The target was the DUF1883 domain-containing protein from Budvicia aquatica.

Target sequence: MTHLHKRIHLYKGDNVEVSCTHECTVLLVDDVNYGRYRKDLKFNHVGGGGFFKELPVTLITPRDGQWNVVLFLSDIHRSSGHNESITVTPAGTPTPT

Starting minibinder: MTQKEAEEILKRLPPNYVPNDDVERAAVFAAIKEMAKSPEGREALKKRYAVLKKFIGEDGNGPDFSSLTLKKQIRLRLFYINIRHLLQ

Computed backbone of the complex, before any changes:
């Protein structure tokens, strides 16, 4: 299963904003669960991920560590040009309006 | 791939088909693309799309869909989106 992936060091409470012009599944997983996903094993995700019809969305980092943000886009959306970004707002940083 | 070959592939699939891996997904989608080239094939695809839409449910709350593993749910949504695009 083809996916977009970014590995990021995050801290508890960090906001991970994911933007995309197309509907997609967005997950936040630790290294163990990312490895399980790559091996076709059952895996867990945290921080409020799921399938989203509208973006941007914000995932919440539950603890310090190395994290993996994974986006699943359809083949049609991937080949028609991609407009996705992943932005981290550290905990305690005011959200722009 | 010919229209007849595509039709035979799709006839063997259950209405709630879930691809097992990316190779299978690509092969089945190639068959769907071939079916979409004719008016008769497009009508068959519209029926399959309607069944699949109902199976997934609004906001992914279909009872049988919700019982699938997360990975299978993701694969089925990607497949659904590809079909929807071809029918536009």
């Amino acid at each position: 299963m083809t996916h977009l992936h970014k590995r990021i060091h995050l801290y508890k409470g960090d906001n991970v904003e994911v933007s995309c012009t197309h509907e997609c599944t967005v997950l936040l997983v630790d290294d163990v669960n990312y490895g399980r996903y790559r091996k076709d094993l059952k895996f867990n995700h945290v921080g409020g991920g799921g399938f989203f019809k509208e973006l941007p969305v914000t995932l919440i980092t539950p603890r310090d560590g190395q994290w993996n943000v994974v986006l699943f886009l359809s083949d049609i959306h991937r080949s028609s040009g991609h407009n996705e970004s992943i932005t981290v707002t550290p905990a305690g940083t005011p959200t722009p309006t | 791939m010919t229209q007849k070959e595509a039709e035979e592939i799709l006839k063997r699939l259950p209405p709630n088909y879930v691809p097992n891996d990316d190779v299978e997904r690509a092969a089945v989608f190639a068959a769907i693309k071939e079916m979409a080239k004719s008016p008769e094939g497009r009508e068959a695809l519209k029926k399959r799309y309607a069944v699949l839409k109902k199976f997934i449910g609004e906001d992914g709350n279909g009872p049988d869909f919700s019982s699938l593993t997360l990975k299978k749910q993701i694969r089925l949504r990607l497949f659904y989106i590809n079909i929807r695009h071809l029918l536009q």

Every structure and every verdict on binding here came from computation rather than from experiment.

## Step 1: Tyr49Leu

We began with Tyr49Leu in the binder, and what followed for predicted binding was no net effect. Neither side chain at this helix 3 position kept contact with the target, which probably explains the indifference. The starting design remained the template, the best design so far and the base for the next step.

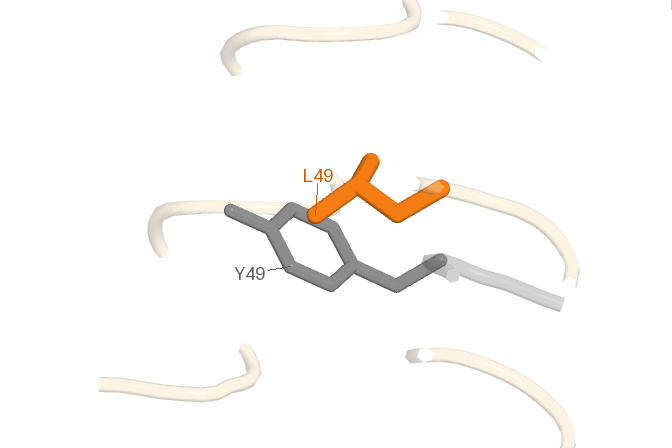
Tyr49Leu, with the old side chain gray and the new one orange; target residues, blue in other close-ups, are too distant to appear. Each close-up shows one of several predicted models, with close polar atoms joined by dashes; the text goes by what most predictions agree on, which may be fewer bonds.

## Step 2: Asp22Ala, Lys71Ala, Ile74Phe

All told, the Asp22Ala, Lys71Ala, Ile74Phe variant was predicted to bind far more weakly than the template. Binder Asp22 had hydrogen-bonded to the backbone of target Met1, Lys71 had formed a salt bridge with target Asp40, and Ile74 had nestled against target Met1, Thr25 and Phe72. Alanine can supply neither polar bond, and phenylalanine may have been too bulky, but the variant could not be placed reliably.

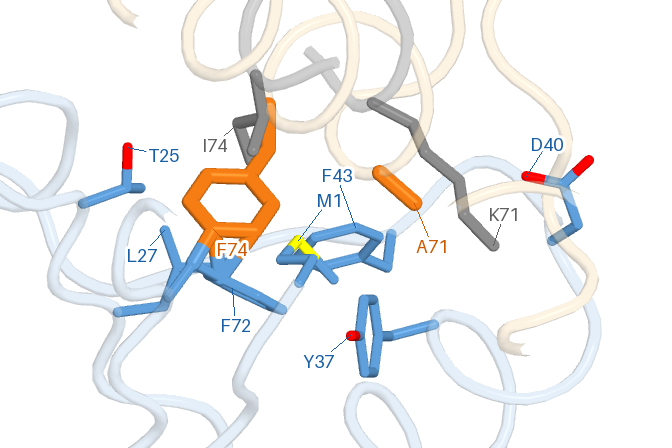
Ile74Phe and Lys71Ala, with target Met1, Tyr37, Asp40 and Phe72.

## Step 3: Asp22Asn, Ile74Gln, Ile81Met

The binder was altered by Asp22Asn, Ile74Gln and Ile81Met. Its modelled grip was greatly loosened, and its position became uncertain. Asparagine removed a charge near target Met1, while methionine replaced a branched side chain lying against target Glu23, Phe51 and Ser74. Glutamine brought a polar amide to a largely greasy contact, plausibly a poor trade. We kept the template.

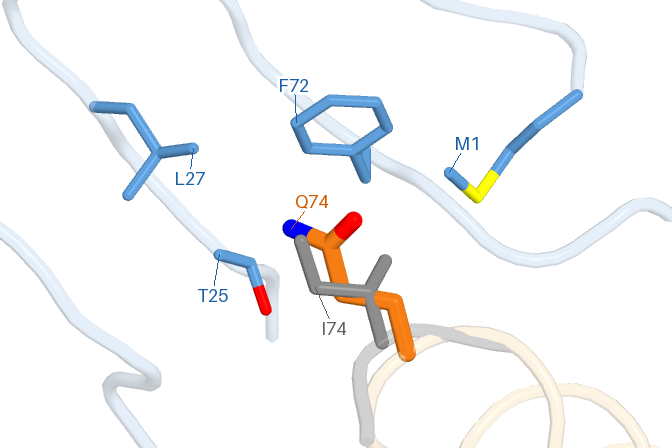
Ile74Gln laid onto the earlier design's pose, with target Met1, Thr25, Leu27 and Phe72.

## Step 4: Ile81Tyr, Asn82Arg, Arg84Tyr

When Ile81Tyr, Asn82Arg and Arg84Tyr were introduced into helix 5, predicted binding weakened sharply. In the template, which we retained, Asn82 hydrogen-bonded to the backbone of target Ile76, and Arg84 paired with target Glu23. No trustworthy arrangement emerged, so we could only infer that losing the charge pair, or crowding at binder positions 81 and 82, did the damage.

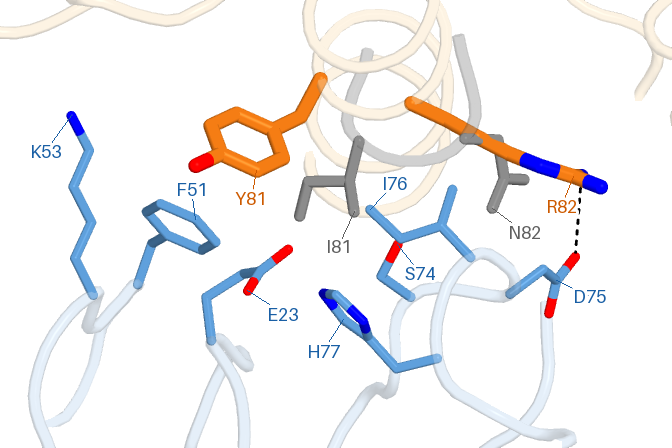
Ile81Tyr and Asn82Arg, with target Glu23, Phe51, Ser74 and Ile76.

## Step 5: Glu58Leu, Ile74Met, Arg77Asp

Glu58Leu, Ile74Met and Arg77Asp versus the template: far weaker in the prediction, with no dependable docking. Binder Glu58 sat in a loop without lasting target contact, so suspicion fell on helix 5. There, Arg77 had rested on target Phe51, and a short, negative aspartate would struggle to cover that ring. Methionine also changed the shape offered to target Phe72.

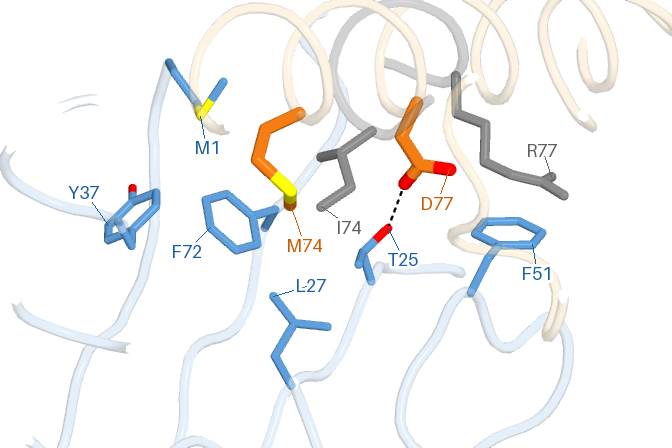
Ile74Met and Arg77Asp, with target Met1, Thr25, Phe51 and Phe72.

## Step 6: Leu78Gln, Asn82Met

The binder was changed by Leu78Gln and Asn82Met, and what followed for computed binding was impairment. Binder Leu78 had lain against target Met1, Phe72, Leu73 and Ser74. Glutamine made that position polar, while methionine gave up the amide that had bonded to the target backbone. Either could have mattered, since the geometry was unresolved. The starting design was still our template.

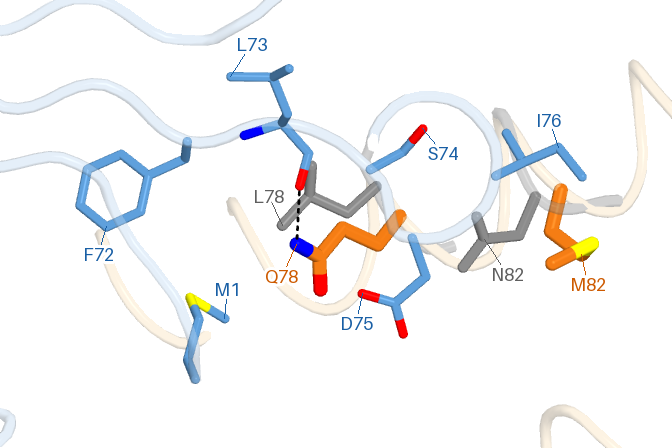
Leu78Gln and Asn82Met, with target Met1 and Phe72 through Ile76.

## Step 7: Tyr80Glu, His85Tyr

All told, the Tyr80Glu, His85Tyr variant was predicted to bind more strongly. Binder position 80 made no lasting contact in either form. His85 had touched target Ile76; tyrosine kept that contact, reached target His77 and hydrogen-bonded to target Glu23, making it the likelier contributor. Binder Asn82 also gained a bond to the backbone of target Asp75, although the two chains' Lys53 residues brought like charges close. Both substitutions entered the template.

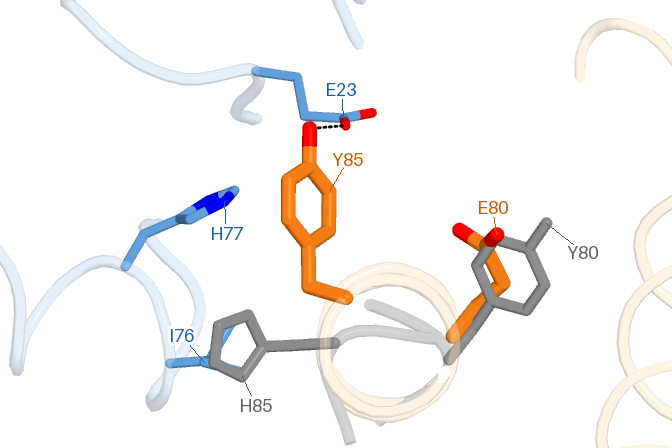
His85Tyr and Tyr80Glu, with target Glu23, Ile76 and His77.

## Step 8: Arg25Leu, Leu70Lys, Arg84Asn

Next came Arg25Leu, Leu70Lys and Arg84Asn, which greatly loosened the predicted grip and left no credible placement. Binder Arg25 and Arg84 had formed salt bridges with target Asp75 and Glu23, respectively, and neither replacement carried a charge. Lysine, meanwhile, put a charge where Leu70 had met target Phe43. Any of the three could have hurt, and none was kept.

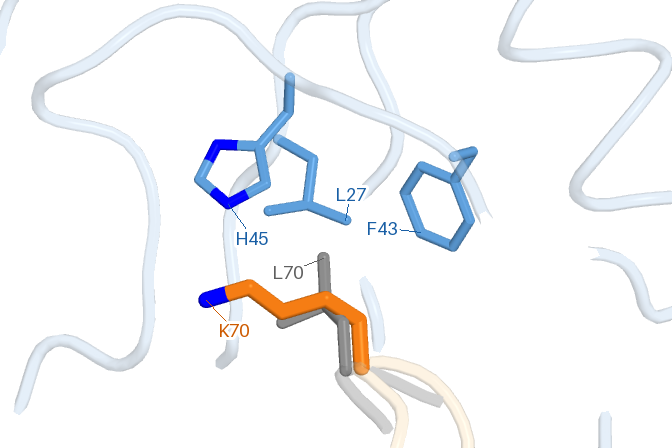
Leu70Lys, with target Leu27, Phe43 and His45.

## Step 9: Arg75Gln, Leu78Tyr, Arg84Tyr

With Arg75Gln, Leu78Tyr and Arg84Tyr introduced, expected binding fell far below the template's. The two binder arginines had paired with target Asp40 and Glu23. Tyrosine may also have been too large for leucine's place against target Phe72, Leu73 and Ser74, though the modelled complex was too uncertain to show it.

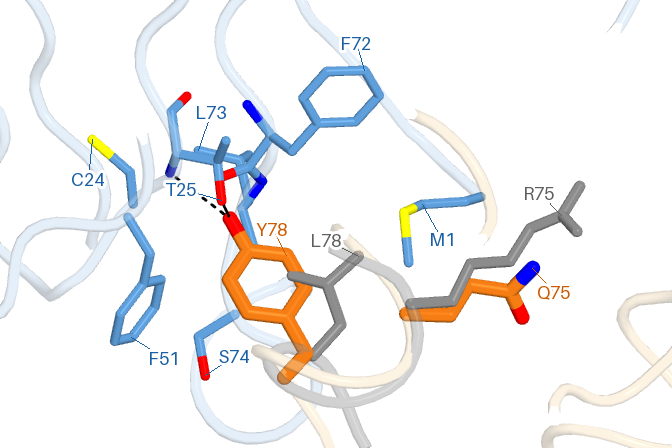
Leu78Tyr and Arg75Gln, with target Met1, Phe72, Leu73 and Ser74.

## Step 10: Leu78Met

Leu78Met versus the template: stronger, by prediction. Here we could credit a single substitution. Leucine had touched target Phe72, Leu73 and Ser74; methionine kept the latter two and reached target Met1 in place of Phe72. Binder Asn82 also settled against target Asp75, and the two Lys53 residues parted. Perhaps the flexible, unbranched side chain let helix 5 seat more comfortably. Met78 joined the template.

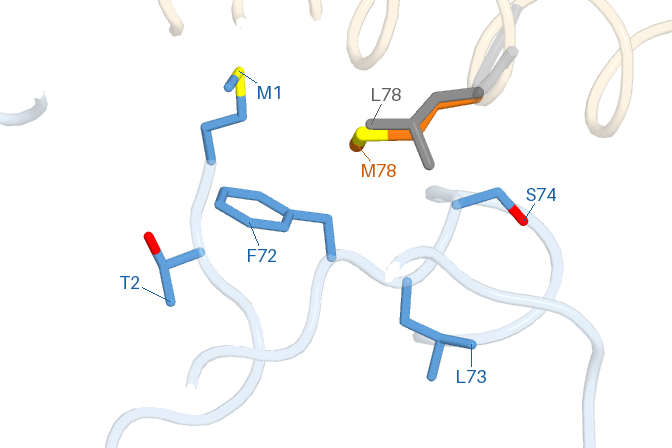
Leu78Met, with target Met1, Thr2, Phe72, Leu73 and Ser74.

## Step 11: Asn16Asp

The binder was changed by Asn16Asp, with essentially no effect on computed binding. This loop position had no regular partner on the target before or after, so the added negative charge presumably had little to act on. The template kept its asparagine.

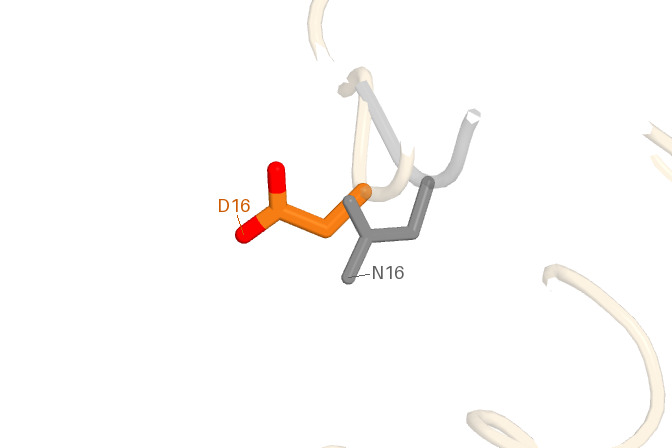
Asn16Asp, with no target residue near enough to be drawn.

## Step 12: Arg77Phe, Met78Val, Tyr85Arg

All told, the Arg77Phe, Met78Val, Tyr85Arg variant bound far more weakly in the model and was set aside. These binder positions had covered target Phe51, the Leu73 and Ser74 stretch, and the patch of Glu23, Ile76 and His77. Valine is shorter than methionine and less suited to a helix, and arginine lacks tyrosine's ring. Without a reliable structure, those remained possible explanations only.

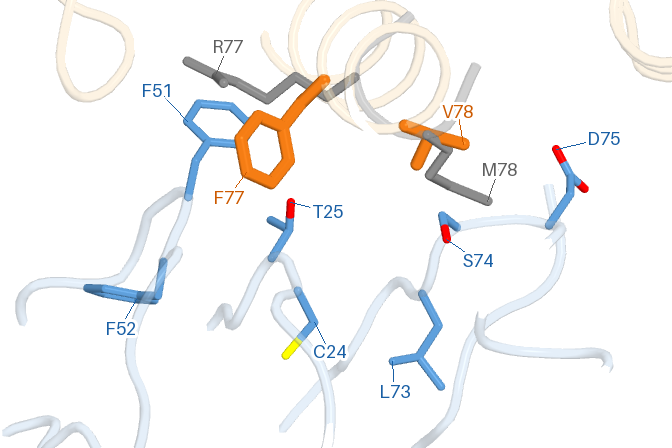
Met78Val and Arg77Phe, with target Phe51, Leu73 and Ser74.

## Step 13: Leu70Gln, Tyr85His

The binder was altered by Leu70Gln and Tyr85His, and its predicted grip was loosened. Glutamine kept leucine's contact with target Phe43 and added a bond to its backbone. Histidine, like tyrosine, bonded to target Glu23 and touched Ile76 and His77, now bonding to the latter too. Binder Lys72 even gained a salt bridge with target Asp40, although binder Asn82 lost a bond to target Asp75. So the contacts did not readily explain the decline; stripping water from polar groups may have cost more than the new bonds repaid. The template stood.

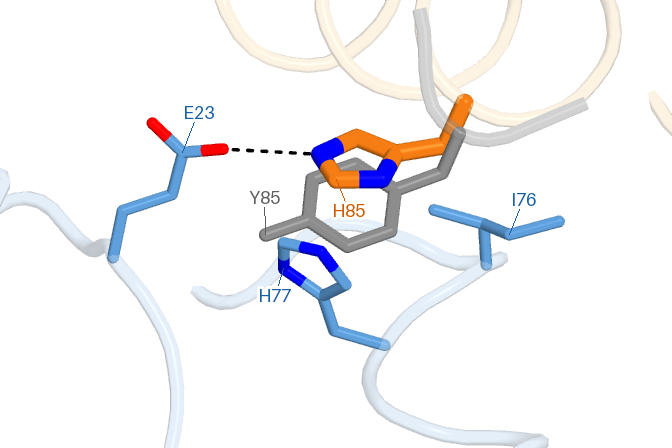
Tyr85His, with target Glu23, Ile76 and His77.

## Step 14: Ala26Ile, Phe29Tyr, Ser66Gln

When Ala26Ile, Phe29Tyr and Ser66Gln were introduced, predicted binding improved. In helix 2, isoleucine just grazed target Asp75, which alanine had not, and tyrosine preserved phenylalanine's contacts with target Asp75 and Ile76. Position 66, in helix 4, stayed unengaged. Binder Asp22 gained packing against target Met1, and binder Arg25 no longer sat near the like charge of target Arg78. Small adjustments may have added up, and all three substitutions went into the template.

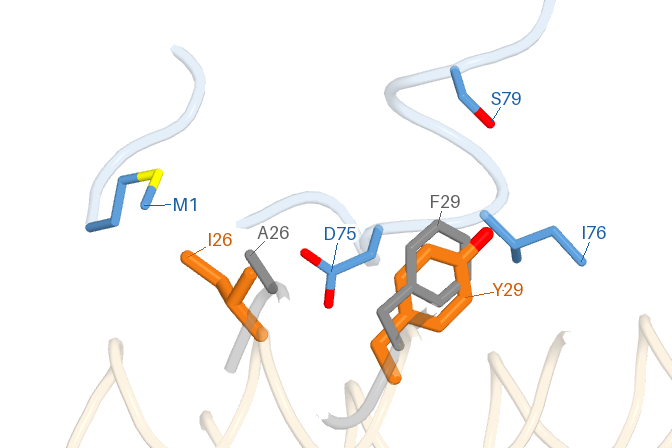
Phe29Tyr and Ala26Ile, with target Met1, Asp75, Ile76 and Ser79.

## Step 15: Leu70Phe, Leu86Trp

Leu70Phe and Leu86Trp versus the template: far weaker, as computed. Binder Leu70 had touched target Phe43 and His45, whereas phenylalanine reached target Leu27, Tyr37, Phe43 and Phe72. Tryptophan simply kept leucine's contact with target Ile76. But binder Lys71 lost its salt bridge, and binder Asp22 and Tyr29 lost packing against target Met1 and Ile76, respectively. The bigger rings may have levered those contacts apart, and neither was retained.

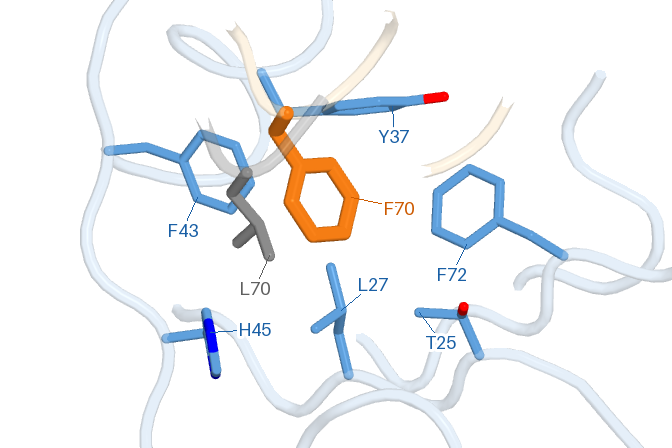
Leu70Phe, with target Leu27, Tyr37, Phe43, His45 and Phe72.

## Step 16: Asp22Lys, Arg25Lys, Ile74Phe

The binder was changed by Asp22Lys, Arg25Lys and Ile74Phe, and what followed was severe impairment of predicted binding, with no convincing placement. The first reversed a charge beside target Met1, and the second shortened the partner of target Asp75. The third put a ring where isoleucine had fitted against target Thr25 and Phe72, again suggesting crowding without proving it. The template was unchanged.

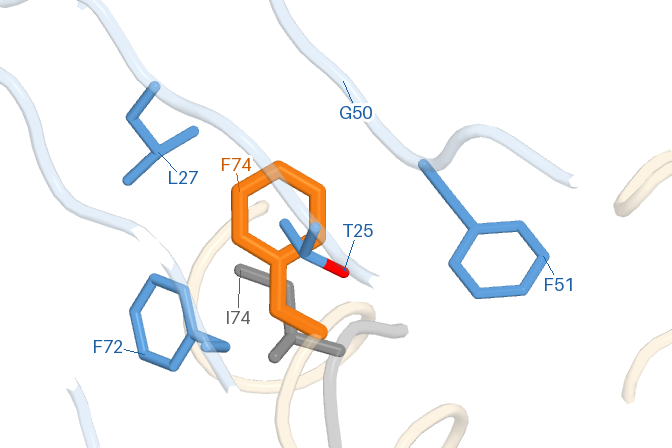
Ile74Phe, with target Thr25, Leu27, Phe51 and Phe72.

## Step 17: Tyr17Trp, Asn20Lys, Arg75His

All told, the Tyr17Trp, Asn20Lys, Arg75His variant was expected to bind more strongly, and it became the template. Neither loop position, 17 or 20, held on to the target before or after. Binder Arg75 had only brushed target Asp40, whereas histidine leaned against target Met1. Binder Met78 regained contact with target Leu73, while binder Lys71 lost its hold on target Tyr37 and its packing against Asp40. Histidine was a plausible contributor, but this mixed exchange did not settle the cause.

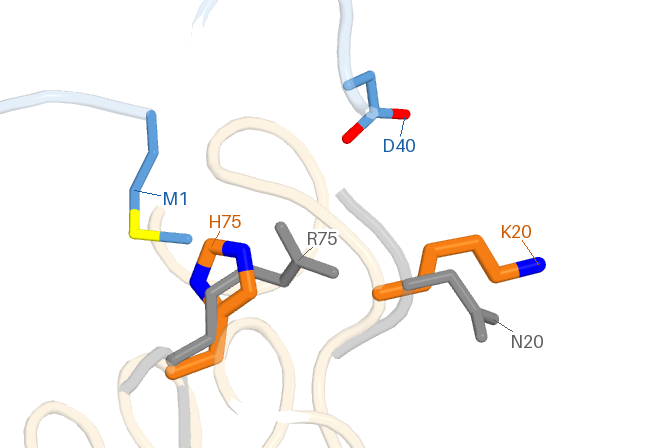
Arg75His and Asn20Lys, with target Met1 and Asp40.

## Step 18: Lys33Leu, His75Glu, Ile81Thr

When Lys33Leu, His75Glu and Ile81Thr were introduced, modelled binding weakened greatly. Binder position 33 had no lasting contact either way. Glutamate still touched target Met1, but its charge may have been unwelcome near target Asp40. Threonine gained a hydrogen bond to target Glu23 yet lost isoleucine's contact with target Phe51, possibly a costly loss of hydrophobic cover. None was carried forward.

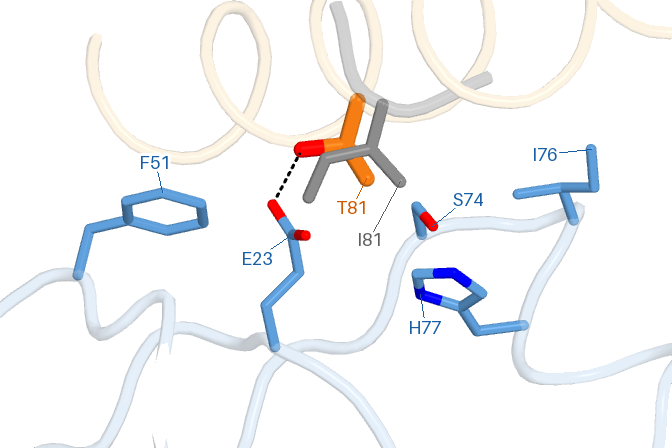
Ile81Thr, with target Glu23, Phe51 and Ser74.

## What the predictions favored

The best design was the one from step 17, predicted to bind far better than the start. It carried Tyr17Trp, Asn20Lys, Ala26Ile, Phe29Tyr, Ser66Gln, Arg75His, Leu78Met, Tyr80Glu and His85Tyr.

Final sequence: MTQKEAEEILKRLPPNWVPKDDVERIAVYAAIKEMAKSPEGREALKKRYAVLKKFIGEDGNGPDFQSLTLKKQIHLRMFEINIRYLLQ

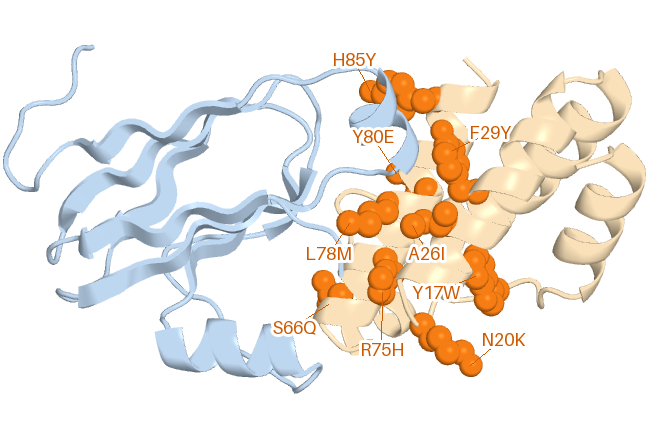
The whole final complex, with the target pale blue, the binder pale orange and side chains that differ from the start as orange spheres.

So what did this target want? The predictions favored a moderately sized hydrophobic stripe along binder helix 5: Leu70 on target Phe43, Ile74 on target Met1, Thr25 and Phe72, Met78 along target residues 72 to 74, and Ile81 with the long side chain of Arg77 over target Phe51. Only methionine at 78 was shown to help in isolation, so the other preferences remained inferences.

Around that stripe, they favored positive binder residues facing target acids: Lys71 with Asp40, Arg84 with Glu23, and Arg25 with Asp75. Binder Asp22 and His75 met the target's N-terminus. Binder Asn82 offered an amide to the backbone of target Asp75 and Ile76, and binder Tyr85 bonded to target Glu23 while joining Tyr29 and Leu86 around target Ile76.

They disfavored variants that put aromatic bulk or polar side chains at binder positions 70, 74, 78 or 81, or that removed those three salt bridges. Extra contacts alone were no guarantee of stronger predicted binding.